Editing a nanobody against a bacterial SelT/SelW/SelH family protein

The target is a bacterial SelT/SelW/SelH family protein.

Target sequence: MADWKMEAEIEYCVPCGYANLAAWMTSELFQAAGTAIAISLKPGVAGAFKVTVDNQVLWDKKEQGKSPDVMEAKELKAKVINMLESLTKV

Starting nanobody, numbered sequentially along the chain: EVQLVESGGGLVQPGGSLTLSCAASGFTRDDDVRAWYRQAPGKKRELVAGIYLGGFIEYMDSVKGRFTISRDNAKNSVYLQMNSLRAEDTAVYYCAADDYLRGDDLYWGQGTLVTVSS

Predicted structure:
Amino acid sequence: MADWKMEAEIEYCVPCGYANLAAWMTSELFQAAGTAIAISLKPGVAGAFKVTVDNQVLWDKKEQGKSPDVMEAKELKAKVINMLESLTKV
Amino acid sequence: EVQLVESGGGLVQPGGSLTLSCAASGFTRDDDVRAWYRQAPGKKRELVAGIYLGGFIEYMDSVKGRFTISRDNAKNSVYLQMNSLRAEDTAVYYCAADDYLRGDDLYWGQGTLVTVSS
């Protein structure tokens, strides 16, 4: 039985070459939550880049107008840490 | 100790070129994210170009085709070749780095001023 506490999905634009950007995002999420987060990479439509954790949209390129940069990835990491802390409180 | 030191800024005429350099030391890996940001007076710091894990490169729209980011891991350096410079490119340019294995905050250099003036 898998024992992760959170599920993430990263939808990415295949023709944009965003697969490596999506892979980089997984490294940030793993730094935040380790084995407590299960991460799926899903090919998406042209221009897509969307990070969803437990049905909360943390980044959507369609709404943000850009892919997350390295500064913004640190903010997403912090949000995931806070979400995990909420799940682990007594 | 992690350090990033920018160089190569200066005064240049519109249409000219500059190469910015960023020397890095103290990082545990040579495949970490490296980026150039810039900040013009009265504006927010904005991404110019980044090299991400796996060699993926991103540019802001206004510099595509004019700027090129590159990396030399043997020298622990990242470069920004800036061609066809415009007055709008005037800013302090900052080198930024992420060492994702450490889990620390983003690292920044001191900045190097680029002035594009007719």

All structures and effects on binding here are computed predictions, untested by experiment.

The first mutant, Y100R in the binder's CDR3, ranks better than the starting design and becomes the incumbent. The starting nanobody cannot be placed reliably on the target. With arginine it can: R100 forms a salt bridge with target E28, hydrogen bonds to target S27 and Q31, and rests against Q31. A long, positively charged side chain seems well suited to this polar, acidic stretch of helix.

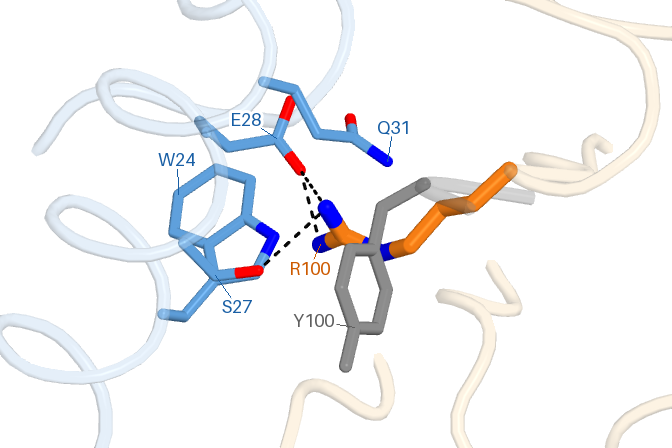
Y100R beside target W24, S27, E28 and Q31, with the old side chain in gray, the new one in orange and target residues in blue. In every panel, a dashed line is a polar contact in that particular model; the text follows the consensus of the predictions, so the two can differ.

Y52L, in CDR2, ranks worse and is dropped. The tyrosine lies against target L21 and W24, while the leucine mutant has no dependable binding position. Leucine is hydrophobic too, so the site may need the reach and flat face of an aromatic ring.

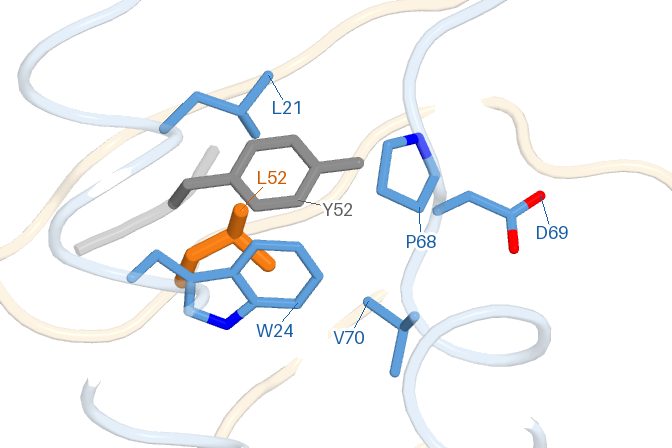
Y52L with target L21, W24, P68, D69 and V70.

Together, V33M, L53W and R100N are predicted to be very damaging. In the incumbent, binder V33 and L53 both touch target W24, and V33 also meets target V70. The mutant no longer docks convincingly. Crowding around W24 and the loss of arginine's charge are both plausible causes.

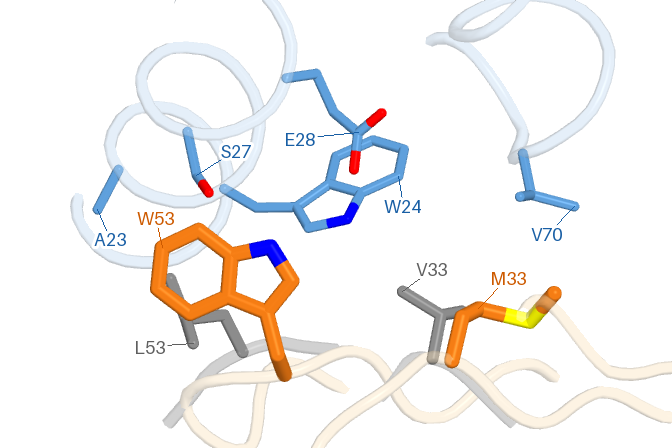
L53W and V33M near target A23, W24, S27, E28 and V70.

The combination of V33N, G54F and F56Y ranks far better, and all three edits are carried forward. In CDR1, N33 keeps valine's packing against target W24 and V70 while adding hydrogen bonds to W24 and E28. Where glycine only grazed target N20, F54 makes a backbone hydrogen bond to it and lays its ring over target A23, W24 and S27. Binder Y56 stays on target N20 and L21 but trades Y18 for W24.

Nearby, binder Y52 leaves target L21 for V70, hydrogen bonding to its backbone, and binder E58 meets target D69. The gain may come from enclosing the target's tryptophan with both rings and polar groups, though no single edit can be credited.

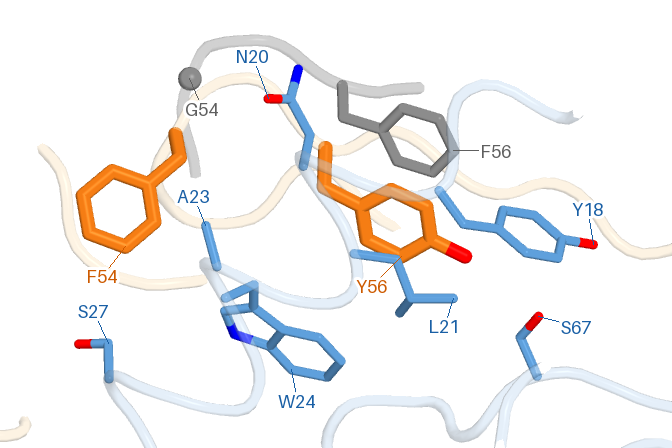
F56Y and G54F with target Y18, N20, L21, A23, W24, S27 and S67.

Y52Q is predicted to weaken binding relative to this new incumbent. Glutamine still reaches target W24, but gives up the packing and backbone hydrogen bond at target V70. Binder D104 also stops packing against target K74. A flexible amide apparently spans W24 and V70 less well than a ring does.

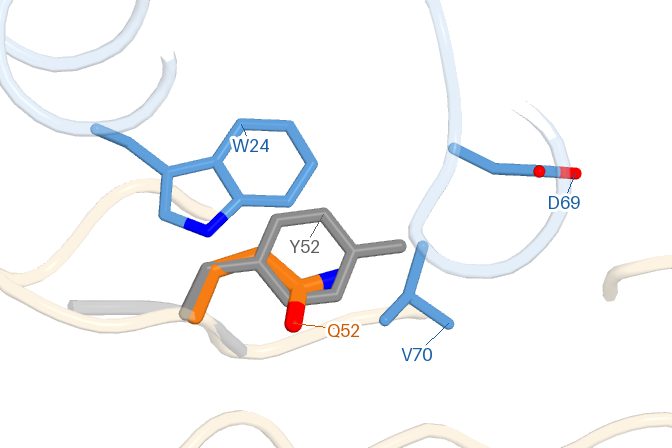
Y52Q beside target W24, D69 and V70.

F54Y ranks worse, so phenylalanine stays. The ring still covers target A23, W24 and S27, but the backbone hydrogen bond to target N20 disappears. Binder R100 also loses its hydrogen bond to the backbone of target S27 and its packing against E28. Making room for the hydroxyl may disturb both loops.

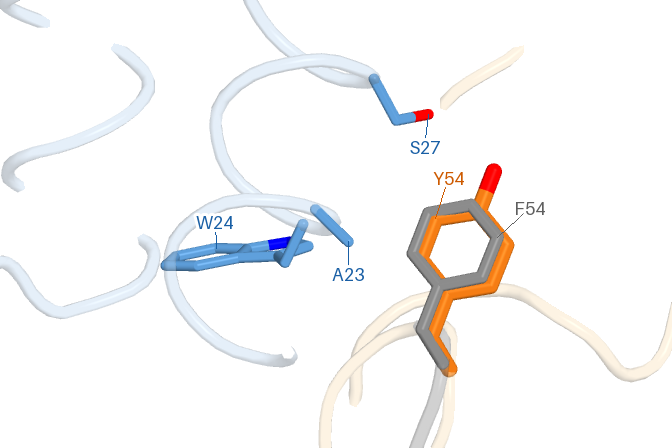
F54Y with target A23, W24 and S27.

A mutant carrying N33M, L53S and D104K ranks far worse, and its position on the target becomes uncertain. Methionine cannot reproduce the hydrogen bonds of N33, and serine offers target W24 less surface than leucine. Binder D104 has salt bridges with target K74 and K77, so a lysine there would probably be repelled. The share of each edit is unknown.

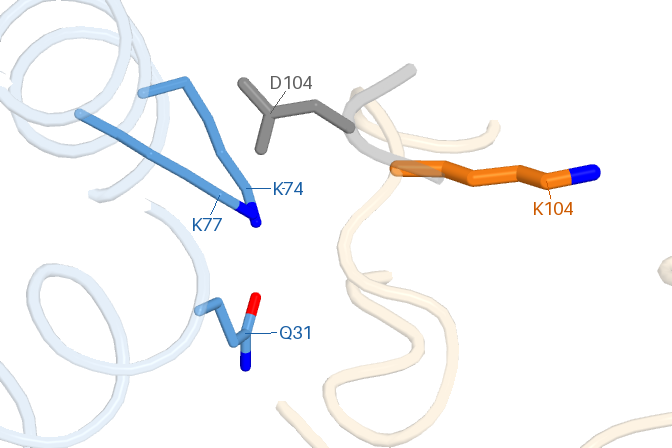
D104K near target Q31, K74 and K77.

Y56F, E58D and D98Y are jointly predicted to be damaging, and none is kept. Binder F56 swaps target W24 for Y18, and the shorter D58 falls away from target D69. Binder Y98 packs against target V70 and K74 and hydrogen bonds to K77. That removes a negative charge near target E28, but also the salt bridge to K74. Binder Y37 and Y52 lose their hydrogen bonds to the backbone of target M71 and V70, respectively. The new contacts seem not to repay the losses.

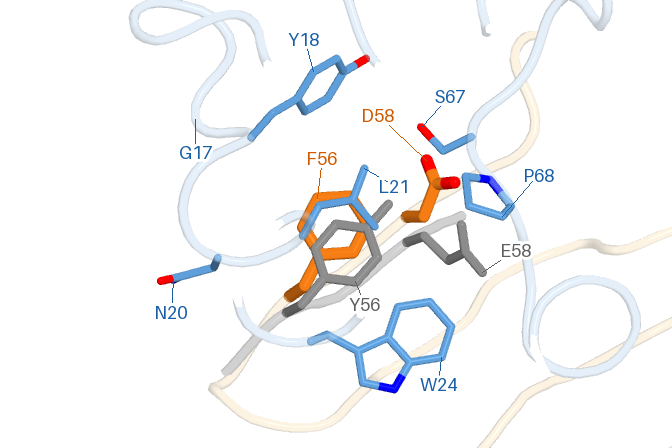
Y56F and E58D with target G17, Y18, N20, L21, W24, S67 and P68.

L53G with G103N is predicted to be advantageous, and this mutant becomes the incumbent. The contacts do not explain why. Glycine at 53 keeps only a trace of leucine's contact with target W24, binder N103 has no consistent partner where glycine brushed target Q31, and binder Y37 stops packing against target D69.

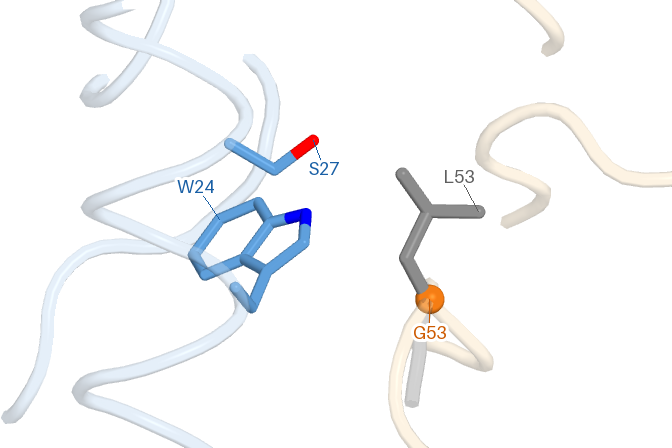
L53G beside target W24 and S27.

Pairing F54E with R100G ranks worse. E54 makes no lasting contact with the helix that phenylalanine covered. G100 merely brushes target Q31, giving up arginine's hydrogen bonds and its salt bridge to target E28. Binder R102 picks up contacts with target Q31 and A32, apparently too little to compensate.

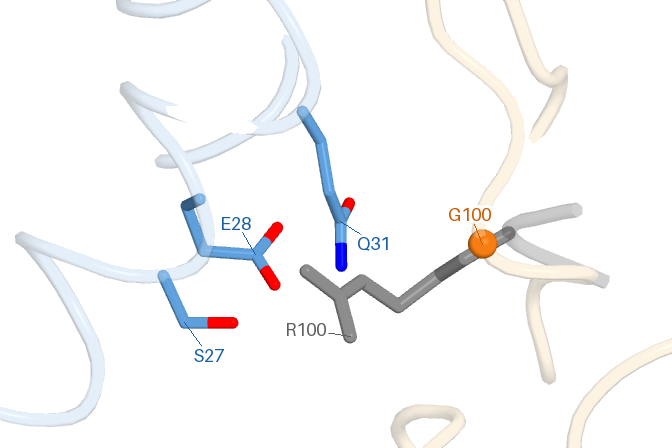
R100G with target S27, E28 and Q31.

A35L, F54Y and Y56S together are predicted to weaken binding greatly. Binder L35 presses against target V70, which alanine hardly reached, while binder Y37 loses its hydrogen bond to target D69 and its packing on V70 and M71. Y54 comes off target W24, and the small S56 only skims target N20, L21 and W24. The mutant may suffer both from uncovering the tryptophan and from displacing Y37.

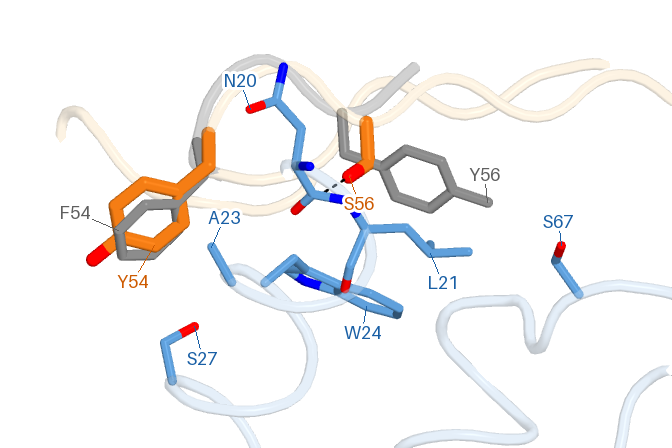
F54Y and Y56S near target N20, L21, A23, W24, S27 and S67.

On its own, E58D is predicted to be tolerated, ranking about level with the incumbent, which stays. Aspartate leaves target D69 and lightly touches S67 and P68. The glutamate's contact thus seems to matter little, which suggests that the earlier loss with Y56F and D98Y owed more to those edits.

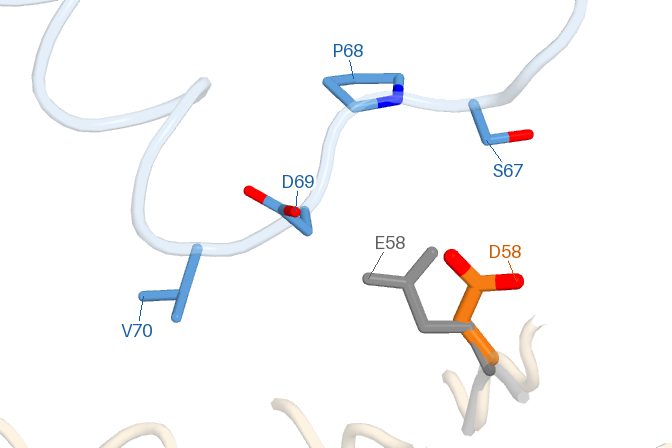
E58D beside target S67, P68, D69 and V70.

E58Q ranks about the same and is not adopted. Glutamine keeps the contact with target D69 and adds a hydrogen bond to the backbone of target P68, while the backbone of binder G55 bonds to target N20. Added hydrogen bonds need not help, perhaps because they replace similar bonds to water.

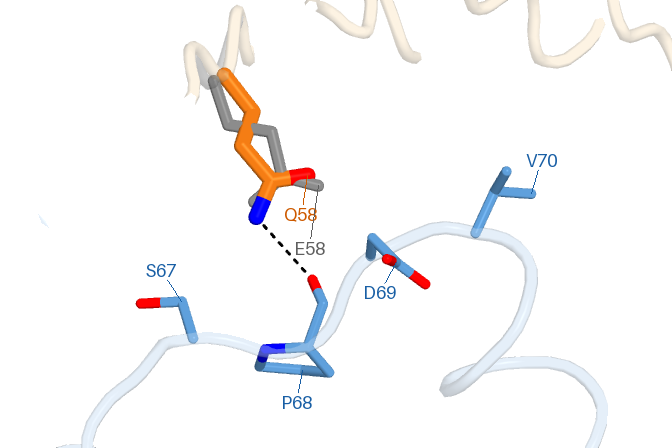
E58Q with target S67, P68, D69 and V70.

N33R is predicted to be severely damaging. Asparagine fits against target W24 and V70 and hydrogen bonds to W24 and E28, whereas arginine leaves no reliable model of the complex. Although its charge complements E28, it is probably too long for this space.

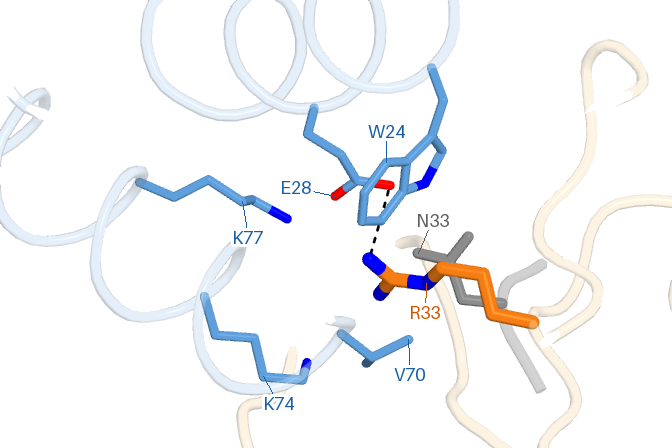
N33R among target W24, E28, V70, K74 and K77.

F54E alone ranks worse. The packing on target A23, W24 and S27 and the bond to N20 vanish, and binder R100 loses part of its hold on target S27 and Q31. A few contacts form elsewhere, including binder N103 against target I81. A carboxylate may be unwelcome beside this largely nonpolar patch.

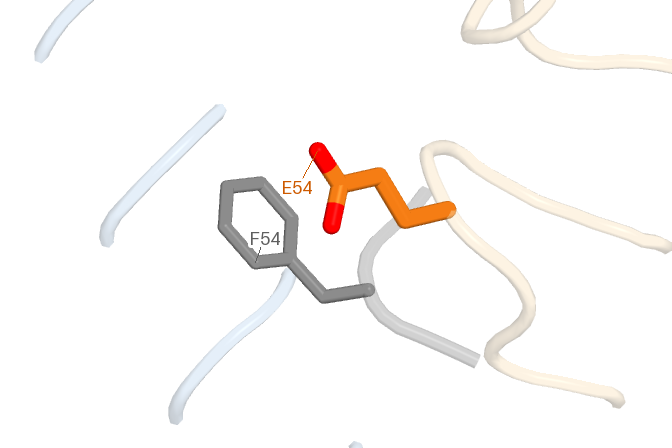
F54E, with the old binder laid onto the new pose and no target residue close enough to be drawn.

With N33V, E58K and R100S, the nanobody ranks far worse. Valine retains the packing on target W24 and V70 but cannot make asparagine's hydrogen bonds, and S100 only grazes target Q31. Binder K58 hydrogen bonds to target S67, while binder Y37, Y52 and Y56 lose contacts with target D69, V70 and W24, respectively. Positions 33 and 100 both let go of target E28, a likely part of the cost.

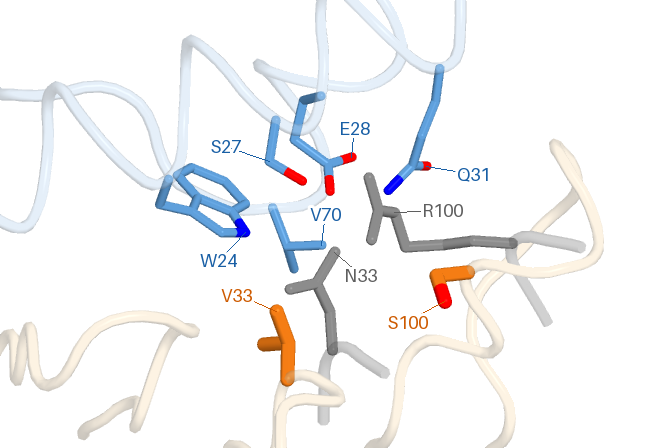
R100S and N33V with target W24, S27, E28, Q31 and V70.

The triple mutant D31N, F54G and E58Q ranks about level, leaving the incumbent in place. Binder position 31 has no stable target contact either way, and Q58 again bonds to the backbone of target P68. Glycine at 54 gives up the ring's contacts, while binder Y37 regains packing on target D69. The ring therefore looks dispensable, at least alongside these edits, and lost packing alone probably does not explain the cost of F54E.

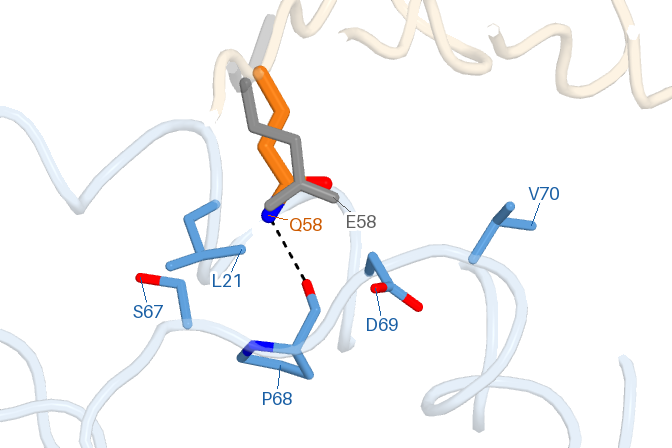
E58Q near target L21, S67, P68, D69 and V70.

N33Y is predicted to weaken binding sharply. Tyrosine still meets target V70 but loses W24 and E28, and the nanobody shifts on the target. Binder Y37 gives up its hydrogen bond to target D69 and its packing on V70 and M71. As with arginine, the side chain seems too large for the site.

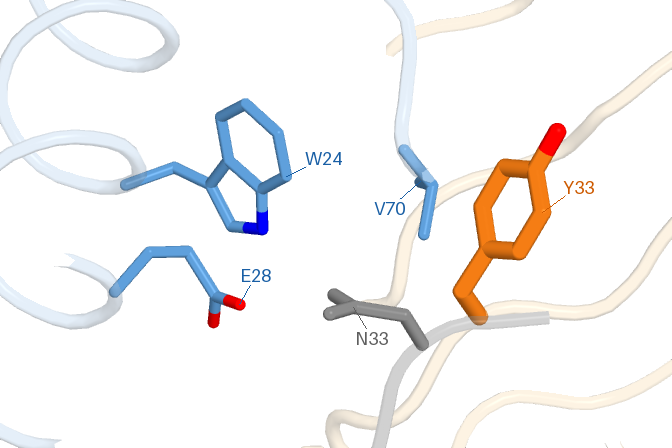
N33Y beside target W24, E28 and V70.

Y52W with G53R is predicted to be tolerated, ranking about even, and the incumbent stays. Binder W52 still spans target W24 and V70 and also reaches D69, though without tyrosine's hydrogen bond. R53 only skims target W24 and S27, while binder F54 loses target N20 and A23 and binder Y56 comes off W24. The result fits the idea that position 52 needs a ring more than a hydroxyl.

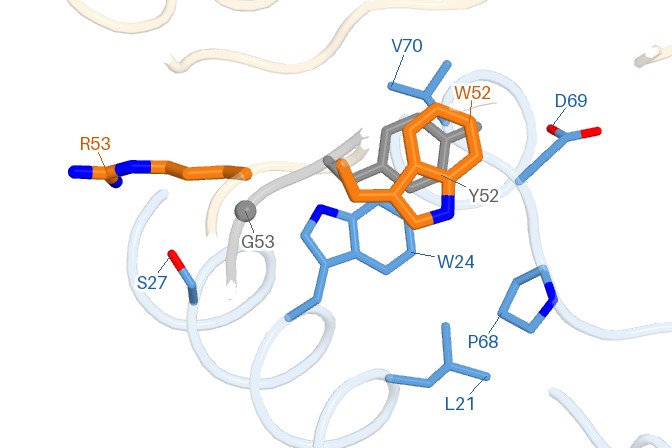
Y52W and G53R with target L21, W24, S27, P68, D69 and V70.

The best design overall carries V33N, L53G, G54F, F56Y, Y100R and G103N. It ranks far better than the start, and its interface is predicted with confidence.

Final nanobody: EVQLVESGGGLVQPGGSLTLSCAASGFTRDDDNRAWYRQAPGKKRELVAGIYGFGYIEYMDSVKGRFTISRDNAKNSVYLQMNSLRAEDTAVYYCAADDRLRNDDLYWGQGTLVTVSS

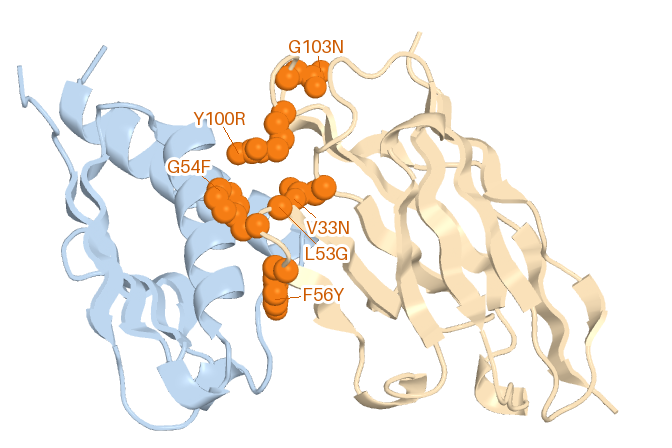
The whole final complex, with the target in pale blue, the binder in pale orange and the side chains that differ from the start as orange spheres.

The predictions favor a binder that surrounds target W24 and V70 and answers the charges beside them. At binder position 33 they favor asparagine, compact and able to hydrogen bond to target W24 and E28. At 100 they favor arginine, reaching target S27, E28 and Q31. Position 52 appears to need an aromatic ring. Tyrosine at 56 and the aspartates at 98 and 104, facing the target's lysines, look worth keeping, although they change only alongside other edits. The same caution applies to the small alanine at 35, near where framework Y37 holds target D69, V70 and M71. Position 58 is permissive, and glycine suffices at 53. The predictions argue against bulk at 33, leucine or glutamine at 52, glutamate or tyrosine at 54, and probably short side chains at 100 or a positive charge at 104.